# Reading a minibinder's interface with a fish lectin domain

The surface this binder covers is a stretch of strands and neighbouring loops on a bulb-type lectin domain-containing protein from Percomorphaceae. It includes several hydrophobic side chains, with acidic residues nearby. The binder, 69 residues long, meets it with its first and third helices. All structures and effects on binding here come from computation, and none has been measured in a laboratory.

The target: MSKSFISTNQELRRGDSLVSNNGDCKAVFQDDGNFVLYMLIPVSKWIPVWASNTVGPNPYRLILQADTNLVIYDKTYNPVWASGNYDPKGGHQRMRLTLTDDAKLQVEDDAKPIWCNGCRL

The starting binder, our first running best: NHVSTQEFARVILEVKRIGKRFQRTGDAREALVKFKRLLRRYGAHRRLRDTFILMMDWVREKHEERLAQ

The two are predicted to dock like this:
């Protein structure tokens, strides 16, 4: 049951993915520890177009935090990658990490994009 | 070969659009012209060049299949 998003305080673990609504994009937390966004082209080939670059034994879970940060942690909750958005007051309970049909991976706060995987608005 | 992650993603999105249009229209000449233009602009970038060539081969193969029916 792949979704195009996760919500505040939800997580992805190794083997989990997001799939865009049209099915042409996927963001995969890979068993090698990397979090990779792919686009499907008509020759039935998935082209990687973005990555967290976290290959290794340590990355374990990706969490969308209520402080607005998107963070990959190891098993002992040491951060190994982060989007870098941060509100120290926290309390942001209406957030999503969404994968769009045009291969944007976005953090939205109350439906307003606040971070994107290298894309500009 | 200075193609940012952002530009790479935009070019792959264009590759997808050309391929999907070809699937709808069957217009192999249009698709090949568009991929040749991308190859001319980005041909120094190995991953993009290989993707364009793969797509052009696919267009030619599908066109030949249609002619053989």
């Amino acid at each position: 049951m792949s979704k195009s998003f996760i919500s505040t305080n939800q997580e992805l673990r190794r083997g989990d993915s997001l799939v865009s609504n049209n099915g042409d994009c996927k963001a995969v937390f890979q068993d090698d520890g990397n979090f990779v966004l792919y686009m499907l082209i008509p020759v039935s080939k998935w082209i990687p177009v973005w990555a967290s670059n976290t290959v290794g034994p340590n990355p374990y879970r990706l969490i969308l935090q209520a402080d607005t940060n998107l963070v990959i942690y190891d098993k002992t909750y040491n951060p190994v990658w982060a989007s870098g958005n941060y509100d120290p007051k926290g309390g942001h309970q209406r957030m999503r990490l969404t994968l769009t049909d045009d291969a944007k991976l976005q953090v939205e706060d109350d439906a307003k994009p606040i971070w994107c995987n290298g894309c500009r608005l | 070969n200075h193609v940012s992650t952002q530009e790479f993603a935009r070019v792959i999105l264009e590759v997808k659009r050309i391929g999907k249009r070809f699937q709808r229209t069957g217009d192999a000449r249009e698709a090949l012209v568009k991929f040749k233009r991308l190859l001319r602009r980005y041909g120094a970038h190995r991953r993009l060049r290989d993707t364009f060539i793969l797509m052009m081969d696919w267009v030619r193969e599908k066109h030949e299949e249609r002619l053989a029916q």

## 1. Leucine in place of Trp58

The binder's Trp58, in the third helix, rests on the target's loop residues Pro42 and Val43. Does the leucine variant show enhanced affinity over the running best?

No, predicted affinity is diminished. Leucine finds no lasting contact and the binder settles in a different pose. The smaller side chain probably cannot replace the broad ring against this loop.

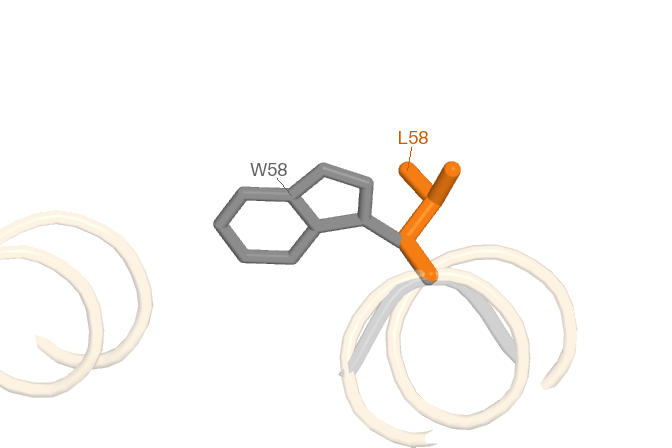
Leucine in place of Trp58, with the earlier binder overlaid and no target residue near enough to draw; close-ups show old side chains in gray, new ones in orange and target residues in blue. Only one of the repeated predictions is pictured each time, with dashes for its possible hydrogen bonds; the discussion ignores those that don't recur across predictions.

## 2. Asparagine in place of Asp27, valine in place of Thr51

The binder's Asp27 sits in a loop with no steady target contact, while Thr51, in the third helix, grazes target Ile41 and Ile47. Would this variant hurt the binder's grip?

No, it is predicted to improve it, and it becomes the running best, with both substitutions carried forward. The contacts at both positions are unchanged and do not explain the gain. Valine may suit the nearby isoleucines better than threonine's hydroxyl does, but neither substitution is tested alone.

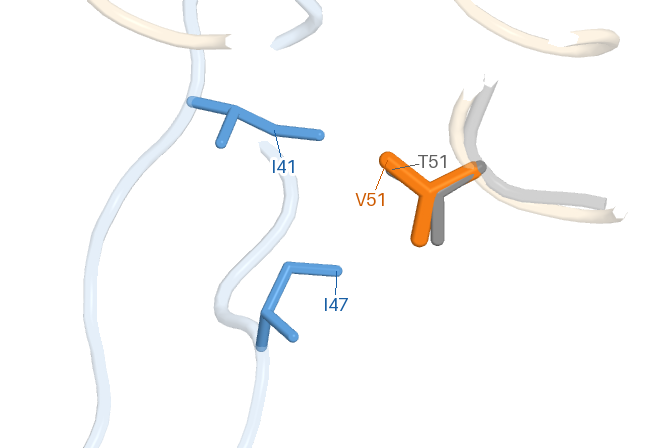
Valine in place of Thr51, beside target Ile41 and Ile47.

## 3. Arginine in place of both Lys20 and Met55

The binder's Lys20 forms a salt bridge with target Asp24, and its Met55 lies against target Ile41, Pro42 and Val43. Which way does binding move?

Sharply downward, in the prediction. The pose changes and neither arginine holds on to the target. A charge is probably ill suited to Met55's hydrophobic surroundings, though the lost salt bridge may share the blame.

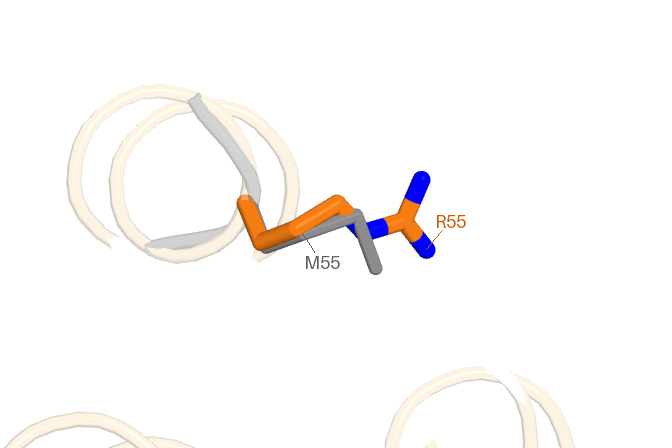
Arginine in place of Met55, with the earlier binder overlaid and no target residue near enough to draw.

## 4. Alanine in place of Lys20

This variant changes only the first-helix lysine that pairs with target Asp24. Is alanine tolerated without loss of affinity?

No, predicted affinity falls. Alanine has neither the reach nor the charge for a salt bridge, which is the likely cost. Elsewhere, binder Lys16 gains contact with target Ile41, while binder Ile12 leaves target Val49.

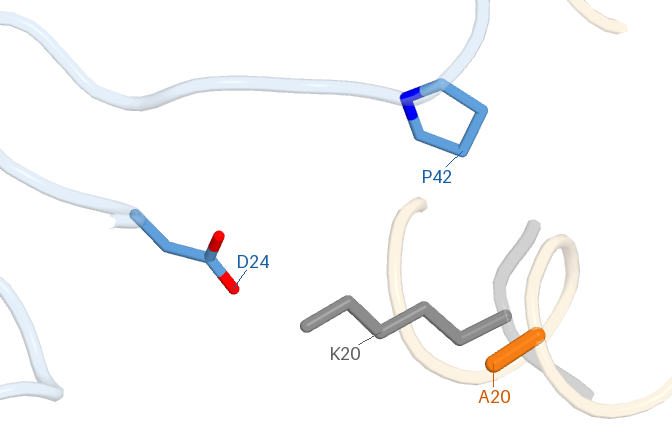
Alanine in place of Lys20, with target Asp24 and Pro42.

## 5. Serine in place of Ala9

The binder's Ala9, in the first helix, nestles against target Val49. Does serine push affinity up or down?

Down, according to the model. Serine only brushes target Met39 and Val49. These nonpolar side chains offer its hydroxyl no good hydrogen-bond partner, which may explain the drop.

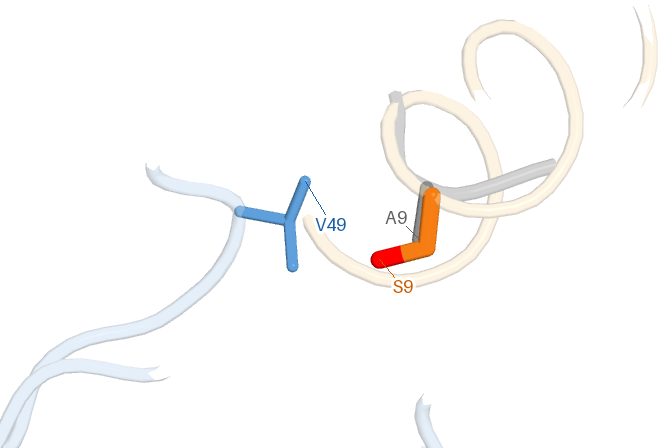
Serine in place of Ala9, next to target Val49.

## 6. Isoleucine in place of Thr5, leucine in place of Ala9

The binder's Thr5 leans on target Trp50, one turn from where Ala9 meets target Val49. Does this variant bind more tightly than the running best?

No, its computed affinity is lower. Both new residues keep those partners, but binder Phe8 loses target Ile47. The added bulk may nudge the helix out of place, though the two substitutions cannot be judged separately.

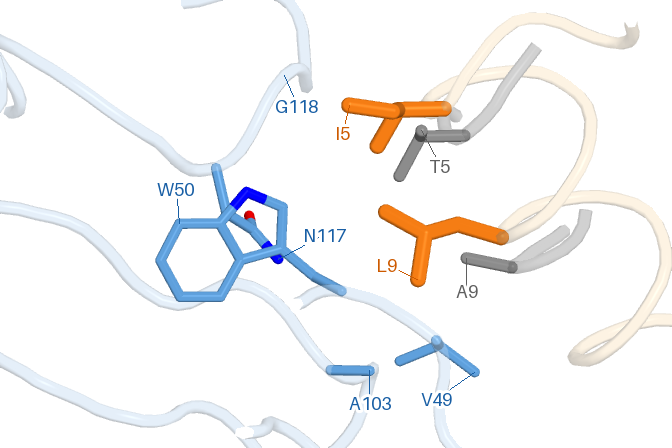
Isoleucine in place of Thr5 and leucine in place of Ala9, with target Val49, Trp50, Ala103, Asn117 and Gly118.

## 7. Glutamine in place of Phe8, histidine in place of Lys20

The binder's Phe8 covers target Ile47 and Val49 on a strand, and Lys20 pairs with target Asp24. Would this variant loosen the grip?

Yes, binding is predicted to weaken greatly. Glutamine only skims target Pro48 and Val49, histidine makes no stable contact, and binder Ile12 loses target Val49. Binder Thr5 gains a hydrogen bond to the target's Val49 backbone, and binder Arg47 settles against target Ile47 and Pro48. These gains apparently cannot offset losing both the ring and the salt bridge.

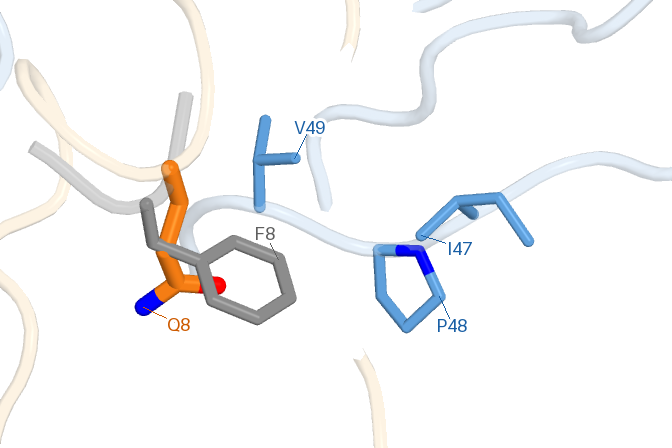
Glutamine in place of Phe8, with target Ile47, Pro48 and Val49.

## 8. Tyrosine in place of Phe8, glutamate in place of Leu13

The binder's Phe8 sits on target Ile47 and Val49, and its Leu13 touches target Met39 and Asp102. In which direction does binding change?

Steeply downward, by prediction. The model cannot place this variant with confidence, so its contacts are unknown. Glutamate may be repelled by the target's Asp101 and Asp102, and tyrosine's hydroxyl may also fit poorly.

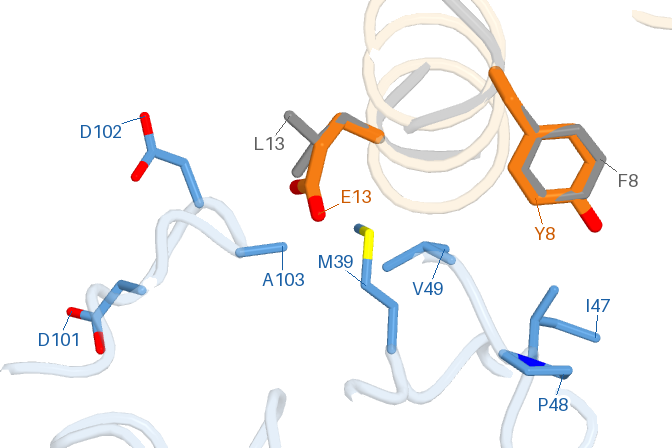
Tyrosine in place of Phe8 and glutamate in place of Leu13, overlaid on the earlier pose near target Met39, Ile47, Val49, Asp101 and Asp102.

## 9. Arginine in place of Gln6, valine in place of Leu13

In the running best, Gln6 lies against target Cys119, and Leu13 spans target Met39 and Asp102. Can the binder take both substitutions without losing affinity?

No, modelled affinity drops. The new arginine presses against target Arg120, bringing two positive charges together, and the shorter valine keeps only Met39. Either the repulsion or the reduced packing could be responsible.

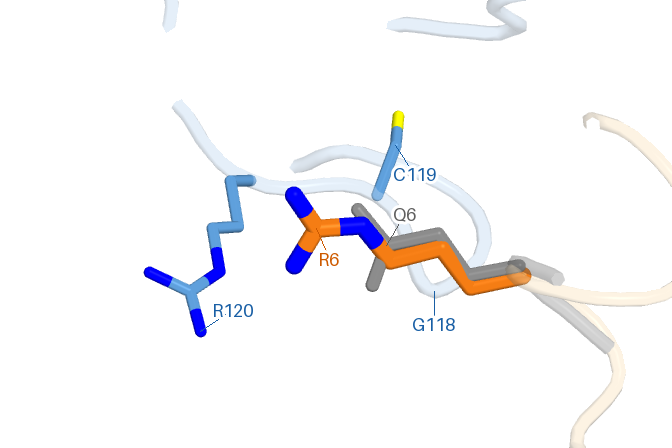
Arginine in place of Gln6, with target Gly118, Cys119 and Arg120.

## 10. Lysine in place of Arg41

The binder's Arg41, in the second helix, has no regular partner on the target. Does lysine raise or lower affinity?

Neither, the prediction suggests, so the running best stays. Lysine also stays clear of the target, and keeping the same charge away from the interface presumably changes little.

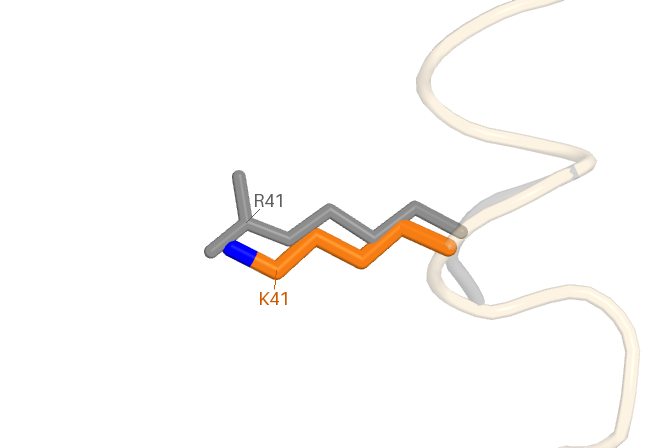
Lysine in place of Arg41, with no target residue near enough to draw.

## 11. Glutamate in place of Arg47

The binder's Arg47, in the third helix, donates a hydrogen bond to the backbone of target Pro48. Is affinity enhanced in the glutamate variant?

No, predicted affinity is comparable, and the substitution is not kept. Glutamate loses the bond and forms nothing lasting instead. The bond seems to be worth little, perhaps because water can replace it.

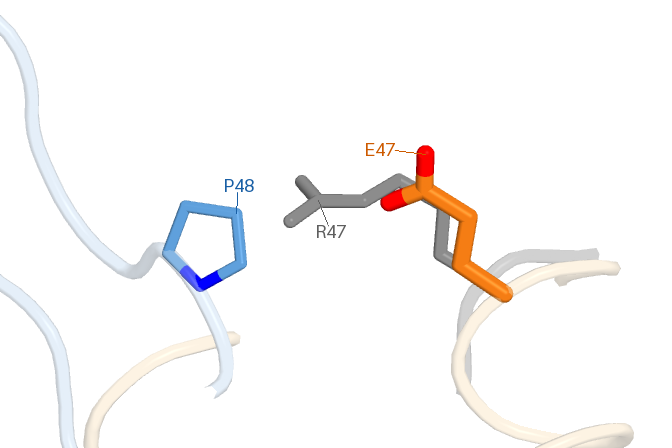
Glutamate in place of Arg47, near target Pro48.

## 12. Glycine in place of Trp58

This substitution removes the binder side chain that covers target Pro42 and Val43. Would that hurt the grip?

Yes, the computed loss is large. Glycine has no steady contact, and binder Ile12 lets go of target Ile47 and Val49, although binder Lys16 and Val51 gain contact with target Ile41 and Ile47, respectively. Losing the ring likely unsettles the wider interface, and glycine may also weaken the helix.

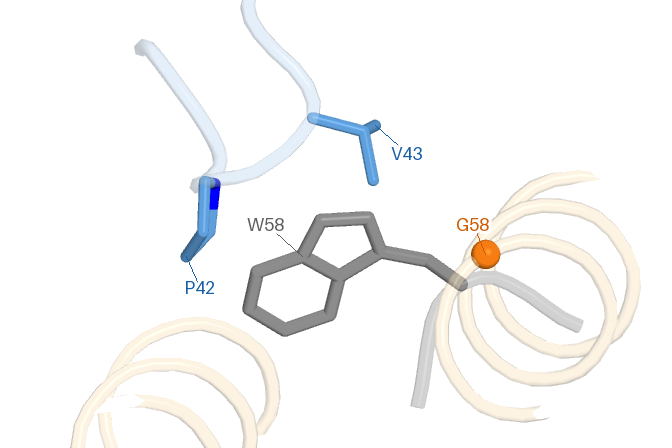
Glycine in place of Trp58, with target Pro42 and Val43.

## 13. Glutamine in place of Ile12

The binder's Ile12, midway along the first helix, fits against target Met39, Ile47 and Val49. Which way does glutamine take binding?

Downward: predicted binding deteriorates. The binder adopts another pose, with glutamine holding no consistent contact. A polar amide is probably a poor match for this hydrophobic cluster.

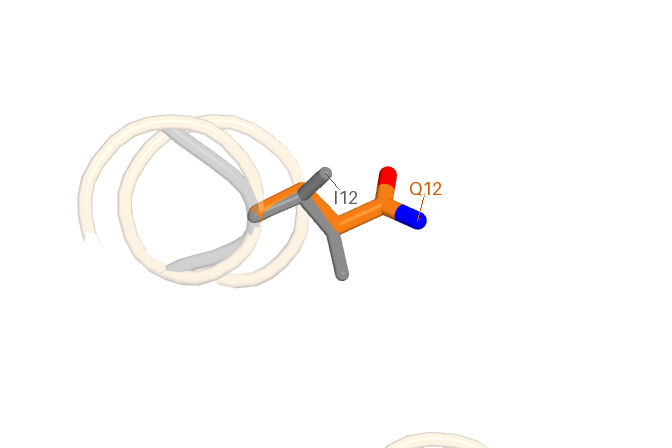
Glutamine in place of Ile12, with the earlier binder overlaid and no target residue near enough to draw.

## 14. Glutamate in place of Ile12, tryptophan in place of Gln23

The binder's Ile12 occupies that same cluster, while its Gln23 makes only glancing contact with target Pro42. Is this pair tolerated?

No, a great deal of predicted affinity is lost. The pose shifts, and neither new residue engages the target reliably. Burying a charge at position 12 should cost even more than burying an amide, but tryptophan's share is unknown.

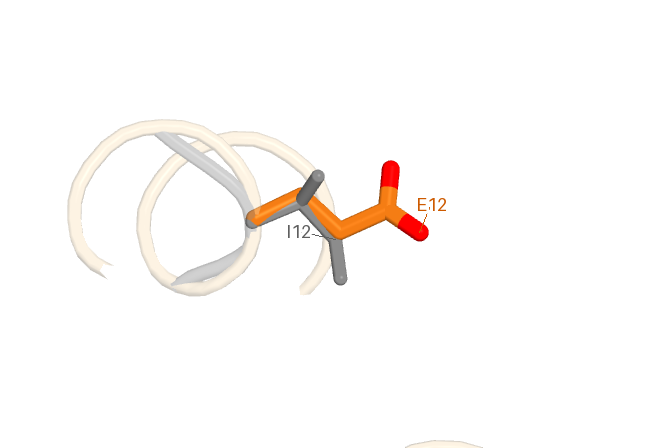
Glutamate in place of Ile12, with the earlier binder overlaid and no target residue near enough to draw.

## 15. Phenylalanine in place of Met55

The binder's Met55 tucks against target Ile41, Pro42 and Val43. Does phenylalanine push affinity up or down?

Far down, in the model, which finds no trustworthy placement for the binder. Hydrophobicity alone seems insufficient here: flexible methionine may follow a contour that a rigid ring cannot.

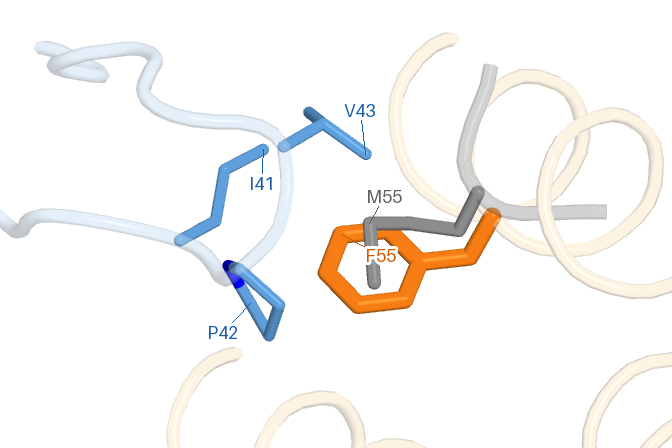
Phenylalanine in place of Met55, with target Ile41, Pro42 and Val43.

## 16. Histidine in place of Phe8

Here the binder's ring on target Ile47 and Val49 is the only thing changed. Does this variant outdo the running best?

No, predicted affinity is greatly diminished. Histidine keeps only Val49, binder Leu13 loses target Asp102, and binder Arg47 loses its hydrogen bond to target Pro48. The smaller, more polar ring probably covers the strand less well.

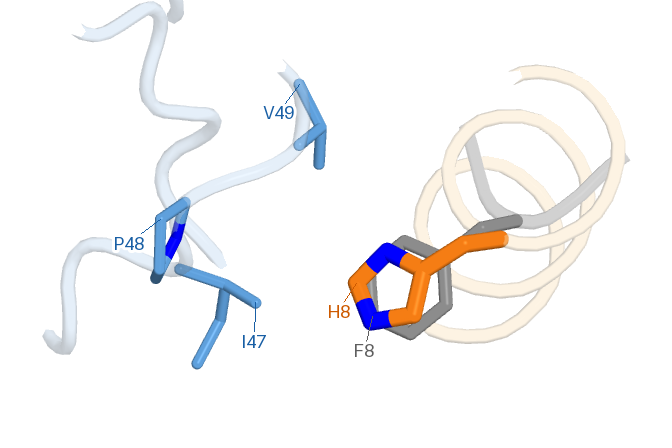
Histidine in place of Phe8, with target Ile47, Pro48 and Val49.

## 17. Tyrosine in place of Trp58

The binder's Trp58 spreads its two rings over target Pro42 and Val43. Would tyrosine weaken the hold?

Yes, binding is expected to weaken. Tyrosine retains Val43 but misses Pro42. Together with the leucine and glycine variants, this suggests that the loop favors tryptophan's full breadth.

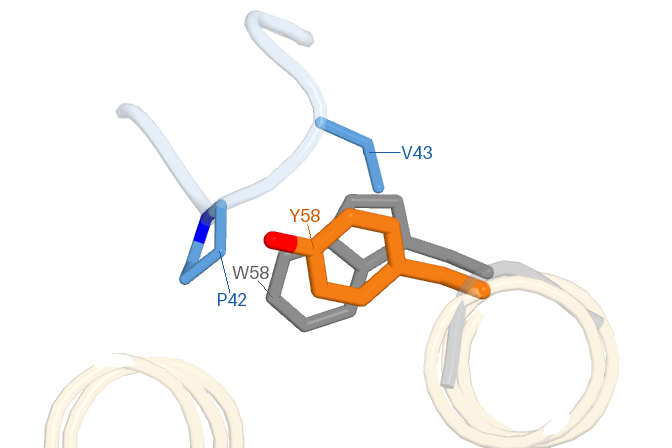
Tyrosine in place of Trp58, with target Pro42 and Val43.

## 18. Isoleucine in place of Lys16

The binder's Lys16, in the first helix, lies against target Asp24 and forms a salt bridge with it. In which direction does isoleucine move binding?

Strongly upward, in the prediction, and this variant becomes the running best. Isoleucine gives up the salt bridge and packs against target Met39, Leu40 and Ile41, while binder Ile12 loses target Val49. Covering this hydrophobic strand is probably worth more than the charge pair, especially as binder Lys20 still pairs with Asp24.

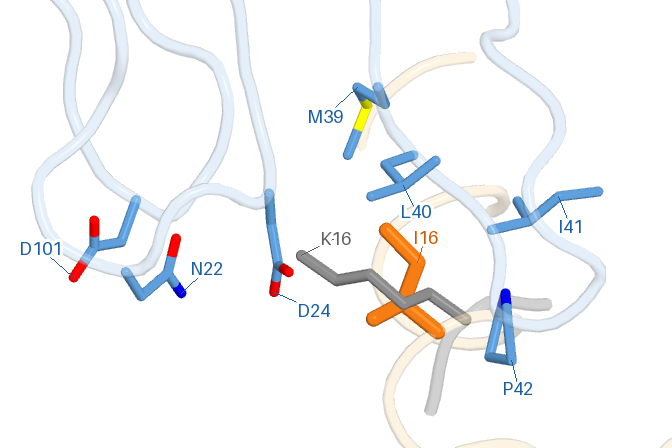
Isoleucine in place of Lys16, with target Asp24, Met39, Leu40 and Ile41 among the surrounding residues.

## What this target wants from a binder

The best design overall carries isoleucine in place of Lys16, asparagine in place of Asp27 and valine in place of Thr51. It is predicted to bind far better than the starting binder, with a confidently modelled interface.

The final binder: NHVSTQEFARVILEVIRIGKRFQRTGNAREALVKFKRLLRRYGAHRRLRDVFILMMDWVREKHEERLAQ

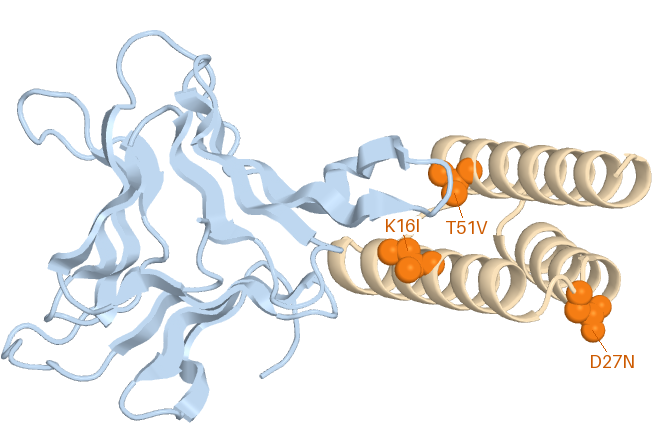
The final complex, with the target in pale blue, the binder in pale orange and side chains that differ from the start as orange spheres.

The predictions favor well-fitted hydrophobic side chains along the target's strands. On the binder's first helix, that means phenylalanine at 8 over target Ile47 and Val49, isoleucine at 12 against target Met39 and Ile47, and isoleucine at 16 on target Met39, Leu40 and Ile41. Alanine at 9 and leucine at 13 also look worth keeping, although position 13 is only changed alongside other substitutions. On the third helix, the target's Pro42 and Val43 loop appears to want flexible methionine at 55 and broad tryptophan at 58.

Among the polar contacts, the predictions favor keeping binder Lys20 paired with target Asp24, whereas the hydrogen bond from binder Arg47 appears dispensable. They argue against polar side chains at binder positions 8, 9 and 12, a rigid ring at 55 and anything smaller at 58. More tentatively, since the evidence comes from paired substitutions, they suggest avoiding extra bulk around binder positions 5 and 9, a negative charge near target Asp102 and a positive one near target Arg120.